# Mutations in a nanobody designed against an Actinomadura CBS domain-containing protein

The target was a CBS domain-containing protein from Actinomadura.

Target sequence: MQARDIAIQVPTVTRDDSIAHAIQVMALGRLPGLIVVDEAQRPEVVLPGTQVLRLAVPVAYQEDPALTRTVDEAHADVFWHEIRDRKVGDCLDKHTPRPVIVRSSATLLELATVMARQRSPLVAVVDDAGLLTGAVILDRLLSALALSGPEG

Starting nanobody, numbered sequentially along the chain: QVQLVETGGGLVQPGGSLRLSCTASGFTFDLISMNWVRQAPGKGLEWLSRIIGLIGDTKYADSVKGRFTISRDNAKNTLYLQMNSLQPDDTAVYFCARSLTVGTTPISGMDSWGQGTQVTVSS

Co-folded model of the target and the binder:
Amino acid sequence: MQARDIAIQVPTVTRDDSIAHAIQVMALGRLPGLIVVDEAQRPEVVLPGTQVLRLAVPVAYQEDPALTRTVDEAHADVFWHEIRDRKVGDCLDKHTPRPVIVRSSATLLELATVMARQRSPLVAVVDDAGLLTGAVILDRLLSALALSGPEG
Amino acid sequence: QVQLVETGGGLVQPGGSLRLSCTASGFTFDLISMNWVRQAPGKGLEWLSRIIGLIGDTKYADSVKGRFTISRDNAKNTLYLQMNSLQPDDTAVYFCARSLTVGTTPISGMDSWGQGTQVTVSS
């Protein structure tokens, strides 16, 4: 069994998409993360769901959560409104993400190794030209491993 | 195999209406954003409308806003374009296309296309 056999088609985002749309798609699609692609449909970064939240929450609150307790409801509403207008690309510059990518011919062992090492619940699957064809989510990999049995 | 098949084109009088359908197969339709694009004779491709998968948010080109309505029926894997108040310059081949990105994408970013259906508006 290879990556192509268990991959699913997932919606992706570009740097120009809003964070609000990214969160809505992930939540409604029950996706564990998102793939950011360039104009040529090549994966640029693979983001677990918690990293998508990190794009939306300002660094000050991430470094000192106690600050969130000093914000009243009216100020919090304005704050979330301002975050809602931000684009995915505006938030990516502070970290150089490593793409979590495999070819469509990747084996189950190769997938398990990549996902475990990168601590990623989602892996982008590309064709020979490097273009995105789908994604493997952790749930699909675990199901495939369970069906292969102990020897597999 | 991804397949998109348009139907519902034809000849209509100016001021008339048509409803185009696009039946999809080979992918999880409800997750994926869908588009309508047209090509008038001797002209380039013109993006008309898109509907985001799951969310259902719609967007239209200014040339068709208020006259055309995009919709989808996820249970039937079908995309629709309701076209009202048709004029001769709406004469074109109409295509449905999918895009894997959530928002409005350049036409070059649409990865799968139907064969097109001809719409002719003339007296």

All structures and binding effects described here are computed predictions, which only experiments could confirm.

## V102I

The first trial replaced V102, in the nanobody's CDR3, with isoleucine. The valine formed a backbone-to-backbone hydrogen bond with target T12 and rested against target V13 and V25. Predicted binding improved over the starting design.

Isoleucine preserved those contacts and also reached target D17 and H21. Its extra carbon probably filled space between the target's loop and helix while retaining valine's branched shape. This variant became the template, the best design so far and the basis for subsequent mutation.

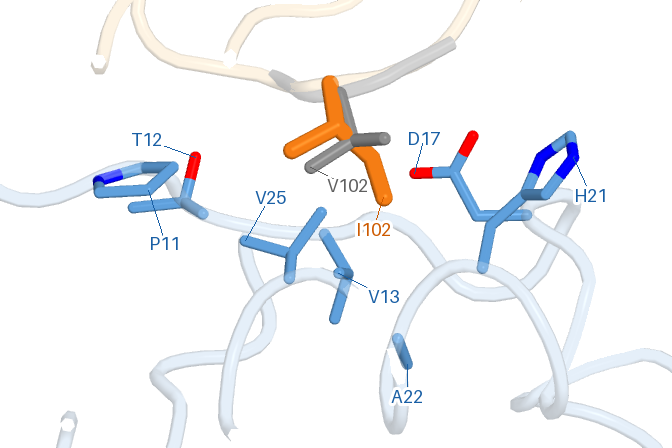
V102I is shown with the old side chain in gray, the new one in orange and target residues, including T12, V13, D17, H21 and V25, in blue. Throughout, dashed lines are the polar contacts of just the one model drawn; the description keeps to bonds found in a majority of the models.

## L54I

L54 in CDR2, which lay against V25, L28 and G29 of the target helix, was changed to isoleucine. Predicted binding was essentially unchanged, and the template kept its leucine.

I54 still touched target V25 and L28 but not G29, and elsewhere the hydrogen bond from nanobody R98 to target Q9 was lost. A hydrophobic side chain of the same size appeared to serve about equally well here, despite its different branching.

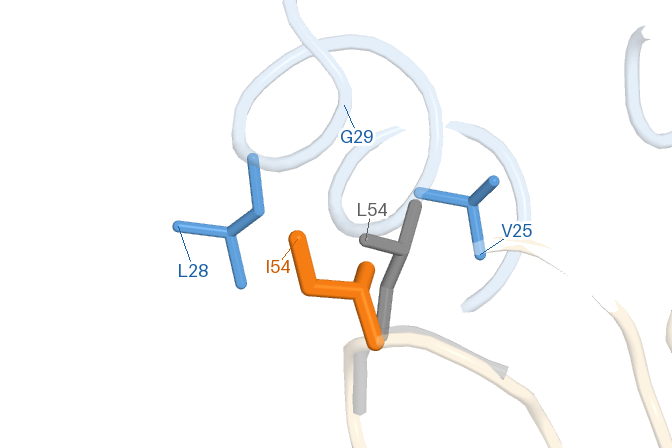
L54I is shown beside target V25, L28 and G29.

## R98L

Leucine was substituted for CDR3 residue R98, which donated a hydrogen bond to target Q9. The mutation greatly reduced predicted binding and was discarded.

The variant could not be placed reliably on the target. Leucine is shorter than arginine and has no polar group to offer a glutamine, which may account for some of the loss. The same bond had disappeared with L54I at little cost, however, so arginine may contribute more than this contact.

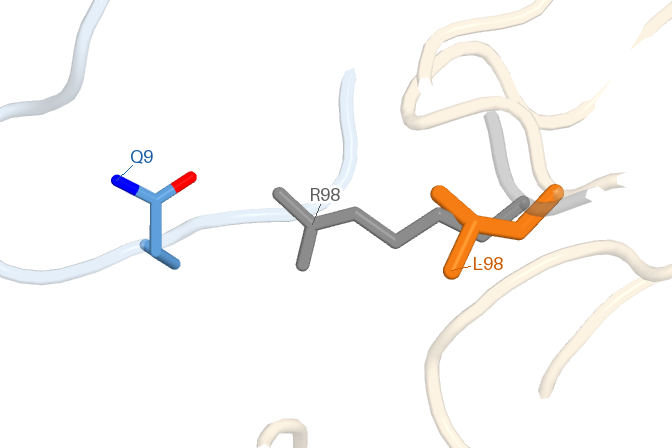
R98L is shown with target Q9.

## D57T

In CDR2, D57 sat against target H21, and this trial exchanged it for threonine. Predicted binding fell far below that of the template, so aspartate stayed.

No dependable model of the complex emerged. A carboxylate may suit the neighboring histidine ring better than a neutral, branched side chain does, although the template showed only packing between these residues and no salt bridge.

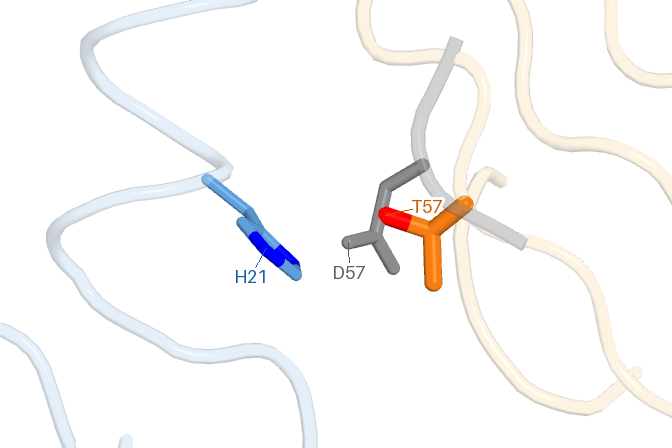
D57T is shown next to target H21.

## L54N

Asparagine took the place of nanobody L54, the leucine in contact with target V25, L28 and G29. A large reduction in predicted binding followed, and the mutation was not kept.

The variant's position on the target was uncertain. Asparagine is close to leucine in size but ends in a polar amide. Since isoleucine had been tolerated, the likely problem was polarity against a nonpolar patch of the helix.

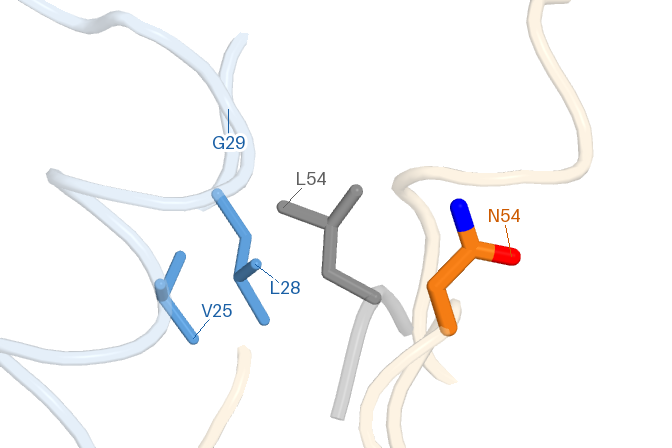
L54N, overlaid on the template's pose, is shown with target V25, L28 and G29.

## I32F

CDR1 residue I32, which made no consistent contact with the target, was mutated to phenylalanine. This improved predicted binding, and F32 joined I102 in the template.

The aromatic ring lay against target Q9, V10 and P11, just before the stretch of loop held by CDR3. The larger side chain probably spanned a gap that isoleucine could not, extending the interface along this loop.

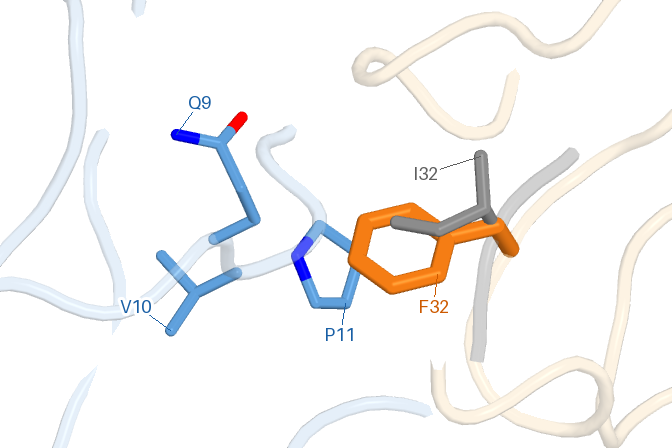
I32F is shown alongside target Q9, V10 and P11.

## T101I

T101 in CDR3 hydrogen-bonded to target T12 and Q41 and touched target V13 and T14. It was replaced with isoleucine. Predicted binding was improved, and the mutation was carried forward.

I101 gave up those hydrogen bonds and settled against target T14 and the strand residue V37. Elsewhere, the backbone of nanobody G109 gained a hydrogen bond to target Q41, and nanobody L54 picked up contact with target V25. Covering nonpolar surface was plausibly worth more here than hydrogen bonds that must compete with water.

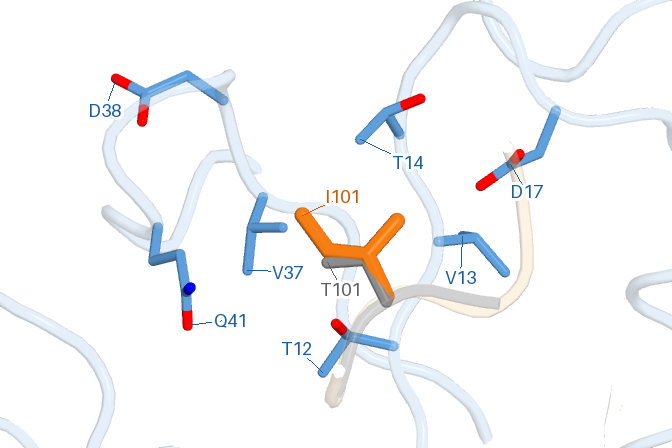
T101I is shown among target residues including T12, V13, T14, V37 and Q41.

## D57G

Mutation to glycine removed the side chain of nanobody D57, a neighbor of target H21. Predicted binding was sharply reduced, and the template was left as it was.

The modelling gave no trustworthy arrangement of the two proteins. Glycine leaves no side chain to meet the histidine and may also loosen CDR2. Because threonine had fared poorly too, a need for aspartate's particular shape or charge seemed a better explanation than flexibility alone.

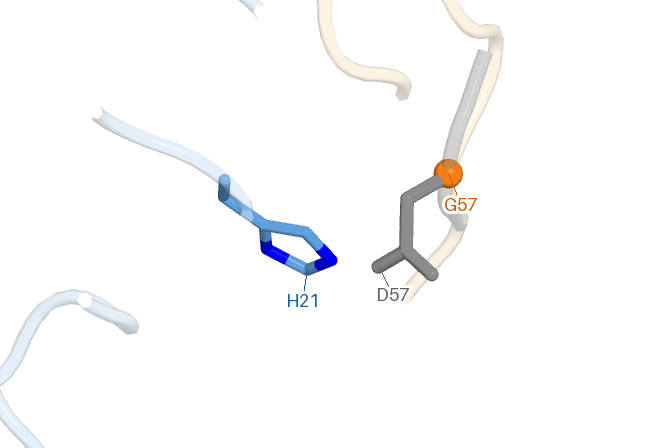
D57G, placed on the template's pose, is shown with target H21.

## L100G

L100 in CDR3, whose main chain hydrogen-bonded to target T12, was changed to glycine. The variant showed much reduced predicted binding and was set aside.

Its binding mode was unresolved, and the template's contacts did not directly explain the loss, since glycine can make the same backbone bonds. One possibility is that leucine helped hold CDR3 in the conformation needed for that pairing, whereas glycine allowed too much motion.

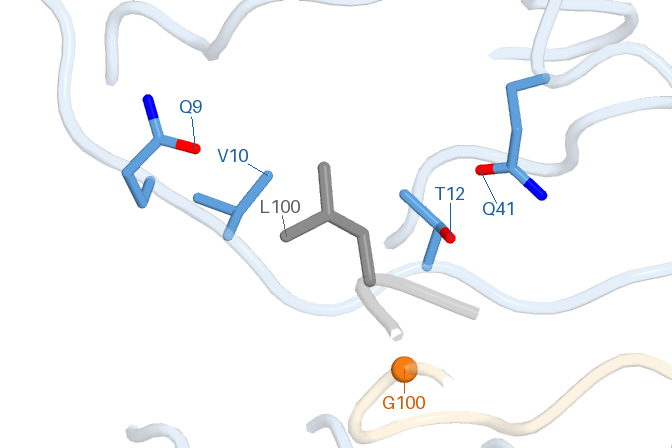
L100G is shown with target Q9, V10, T12 and Q41.

## I102H

Histidine was introduced at nanobody I102, which paired with the backbone of target T12 and fitted against target V13, H21 and V25. Predicted binding dropped steeply, so isoleucine was retained.

No new contacts could be assigned with confidence. The site had accommodated valine and isoleucine, both aliphatic, and a flat, polar imidazole was probably a poor match in shape and chemistry for the space between the target's valines.

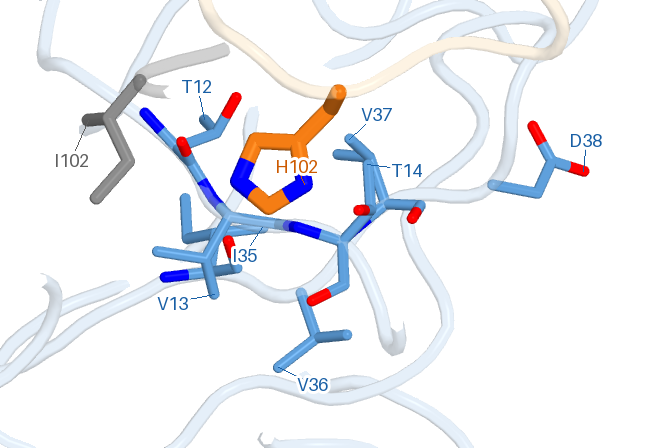
I102H, superimposed on the template's pose, is shown with target residues including T12, V13, T14 and V37.

## I101S

Nanobody I101, in contact with target T14 and V37, was mutated to serine. Predicted binding was reduced, and the template kept I101.

Serine formed hydrogen bonds to target T12 and Q41, as threonine had, but lost the packing against T14 and V37. The bond from the nanobody's G109 backbone to target Q41 also disappeared. Isoleucine had thus outranked both hydroxyl-bearing residues, suggesting that nonpolar bulk mattered more than hydrogen bonding at this position.

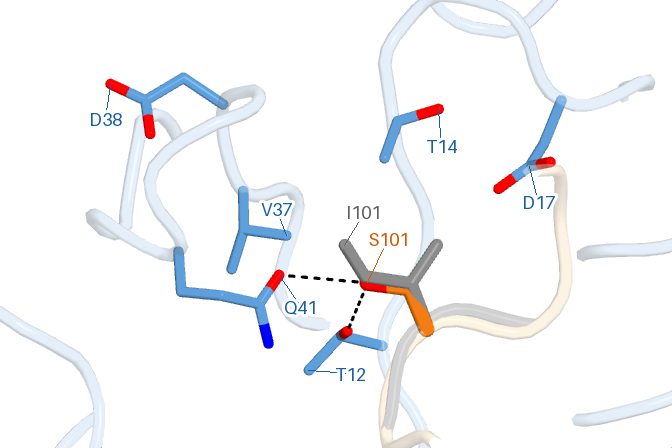
I101S is shown among target residues including T12, T14, V37 and Q41.

## I102P

This trial put proline at nanobody position 102, where isoleucine combined a main-chain hydrogen bond to target T12 with packing against target V13, H21 and V25. The result was a large reduction in predicted binding, and proline was not adopted.

The complex could not be modelled with any certainty. Proline lacks a backbone amide hydrogen and restricts the chain's geometry, so it may have disrupted the pairing with the target loop. Its compact ring was also unlikely to fill the space that isoleucine had occupied.

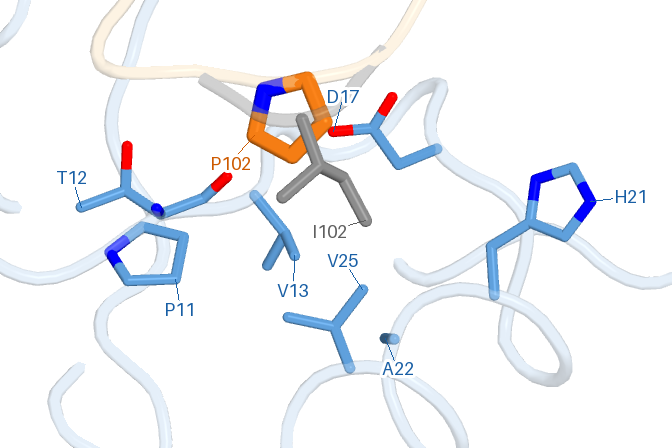
I102P, laid over the template's pose, is shown with target residues including T12, V13, H21 and V25.

## I55Q

I55 in CDR2, which leaned on H21 and Q24 of the target helix, was exchanged for glutamine. Relative to the template, predicted binding was greatly reduced, and the mutation was dropped.

The variant had no well-defined placement on the target. Although glutamine could in principle hydrogen-bond to either helix residue, the result suggested that this position relied on a compact hydrophobic group lying against them.

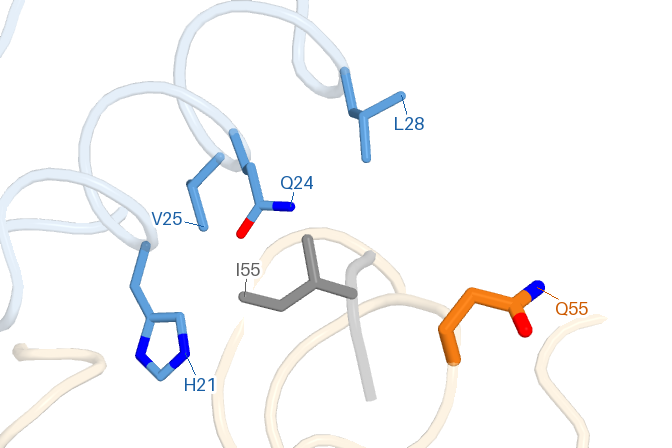
I55Q, overlaid on the template's pose, is shown with target H21, Q24, V25 and L28.

## P106R

CDR3 residue P106, which only grazed target E39, was replaced with arginine. Predicted binding improved, making this variant the new template.

R106 lay along target E39 and formed a salt bridge with it. Nanobody I102 also regained contact with target D17, while the bond between the nanobody's G109 backbone and target Q41 was lost. The benefit most likely came from bringing a long, positively charged side chain within reach of an acidic loop residue.

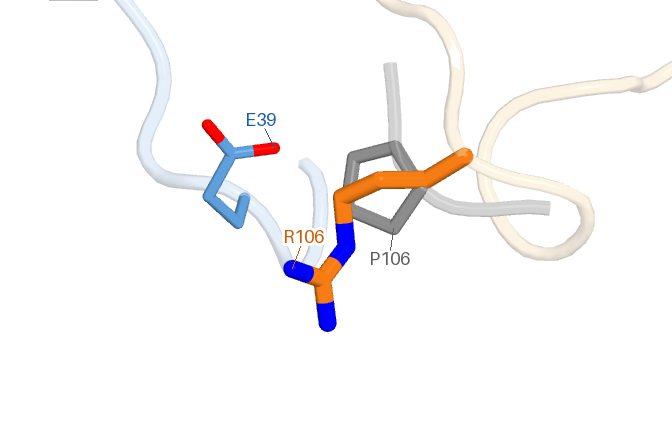
P106R is shown beside target E39.

## R98T

Threonine was tried in place of nanobody R98, the hydrogen-bond partner of target Q9. This strongly reduced predicted binding, and arginine remained in the template.

As with leucine, no reliable bound structure was obtained. Threonine can form hydrogen bonds but is much shorter than arginine. Taken together, the two substitutions pointed to a need for arginine's reach or charge, which neither supplied.

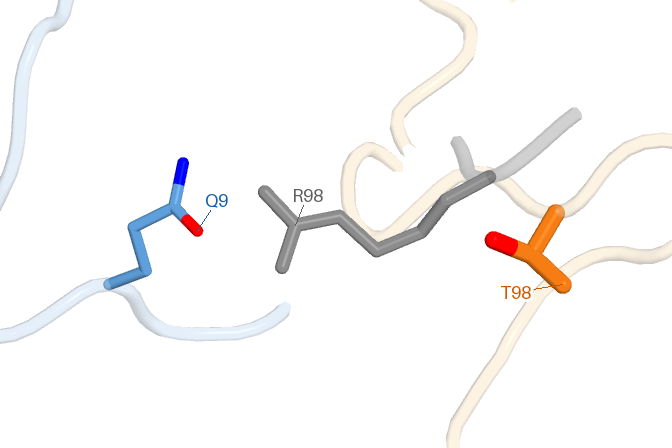
R98T is shown with target Q9.

## I52H

I52 in CDR2, another residue resting against target H21, was changed to histidine. Predicted binding was markedly reduced, so the mutation was not carried forward.

H52 still touched target H21, but the backbone of nanobody G103 lost its hydrogen bond to target D17. The polar ring may have fitted less well than isoleucine and disturbed the nearby CDR3, though these modest contact changes did not fully explain so large a loss.

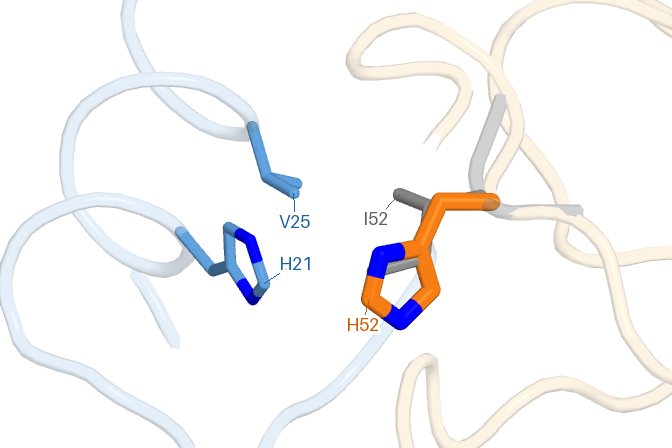
I52H is shown with target H21 and V25.

## L54T

Nanobody L54, which in this template contacted target L28, was mutated to threonine. Predicted binding was reduced by a wide margin, and leucine was kept.

T54 only brushed target Q24 and L28. Nanobody L31 gained contact with target L28, but nanobody I55 and D57 both lost target H21, and nanobody I102 lost target D17. The smaller, more polar residue apparently altered how CDR2 sat on the helix. Along with the isoleucine and asparagine results, this suggested a need for a sizeable hydrophobic side chain.

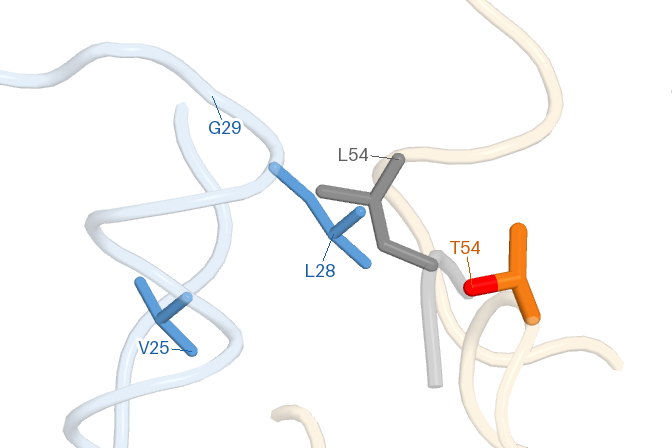
L54T is shown next to target V25, L28 and G29.

## The resulting design

The highest-ranked design was I32F + T101I + V102I + P106R. Its predicted binding was greatly improved over the start, and its interface was modelled with confidence.

Final sequence: QVQLVETGGGLVQPGGSLRLSCTASGFTFDLFSMNWVRQAPGKGLEWLSRIIGLIGDTKYADSVKGRFTISRDNAKNTLYLQMNSLQPDDTAVYFCARSLIIGTTRISGMDSWGQGTQVTVSS

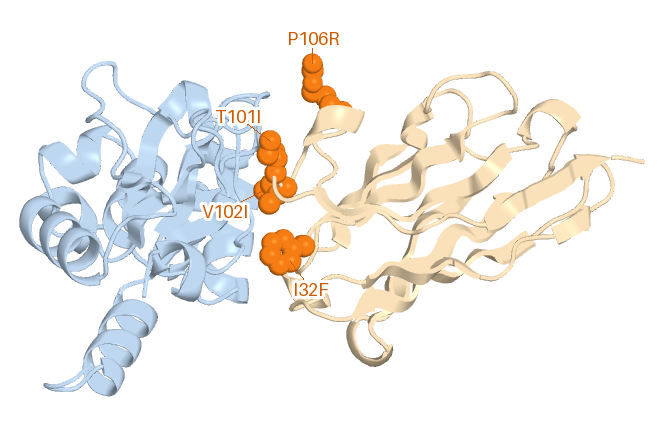
The whole final complex is shown with the target in pale blue, the nanobody in pale orange and the side chains that differ from the start as orange spheres.

## What the predictions favor

The predictions favor a binder whose CDR3 backbone pairs with the target loop, with L100 and I102 bonded to target T12 and G103 to target D17. Branched hydrophobic side chains suit this segment: isoleucine at 101 covers target T14 and V37, and isoleucine at 102 fits among target V13, D17, H21 and V25. Around it, the preferred binder residues are an aromatic ring at 32 against target Q9 to P11, arginine at 98 for target Q9, and arginine at 106 for target E39.

On the target helix, the models favor aliphatic CDR2 residues: I52 against target H21, I55 against target H21, Q24 and V25, and leucine or isoleucine at 54 against target L28. Aspartate is preferred at binder position 57, beside target H21.

The predictions argue against polar replacements at binder positions 52, 54, 55, 101 and 102, and against exchanging D57 or R98 for the neutral residues tried. They also disfavor glycine at 100 and proline at 102, where the binder's backbone pairs with the target's.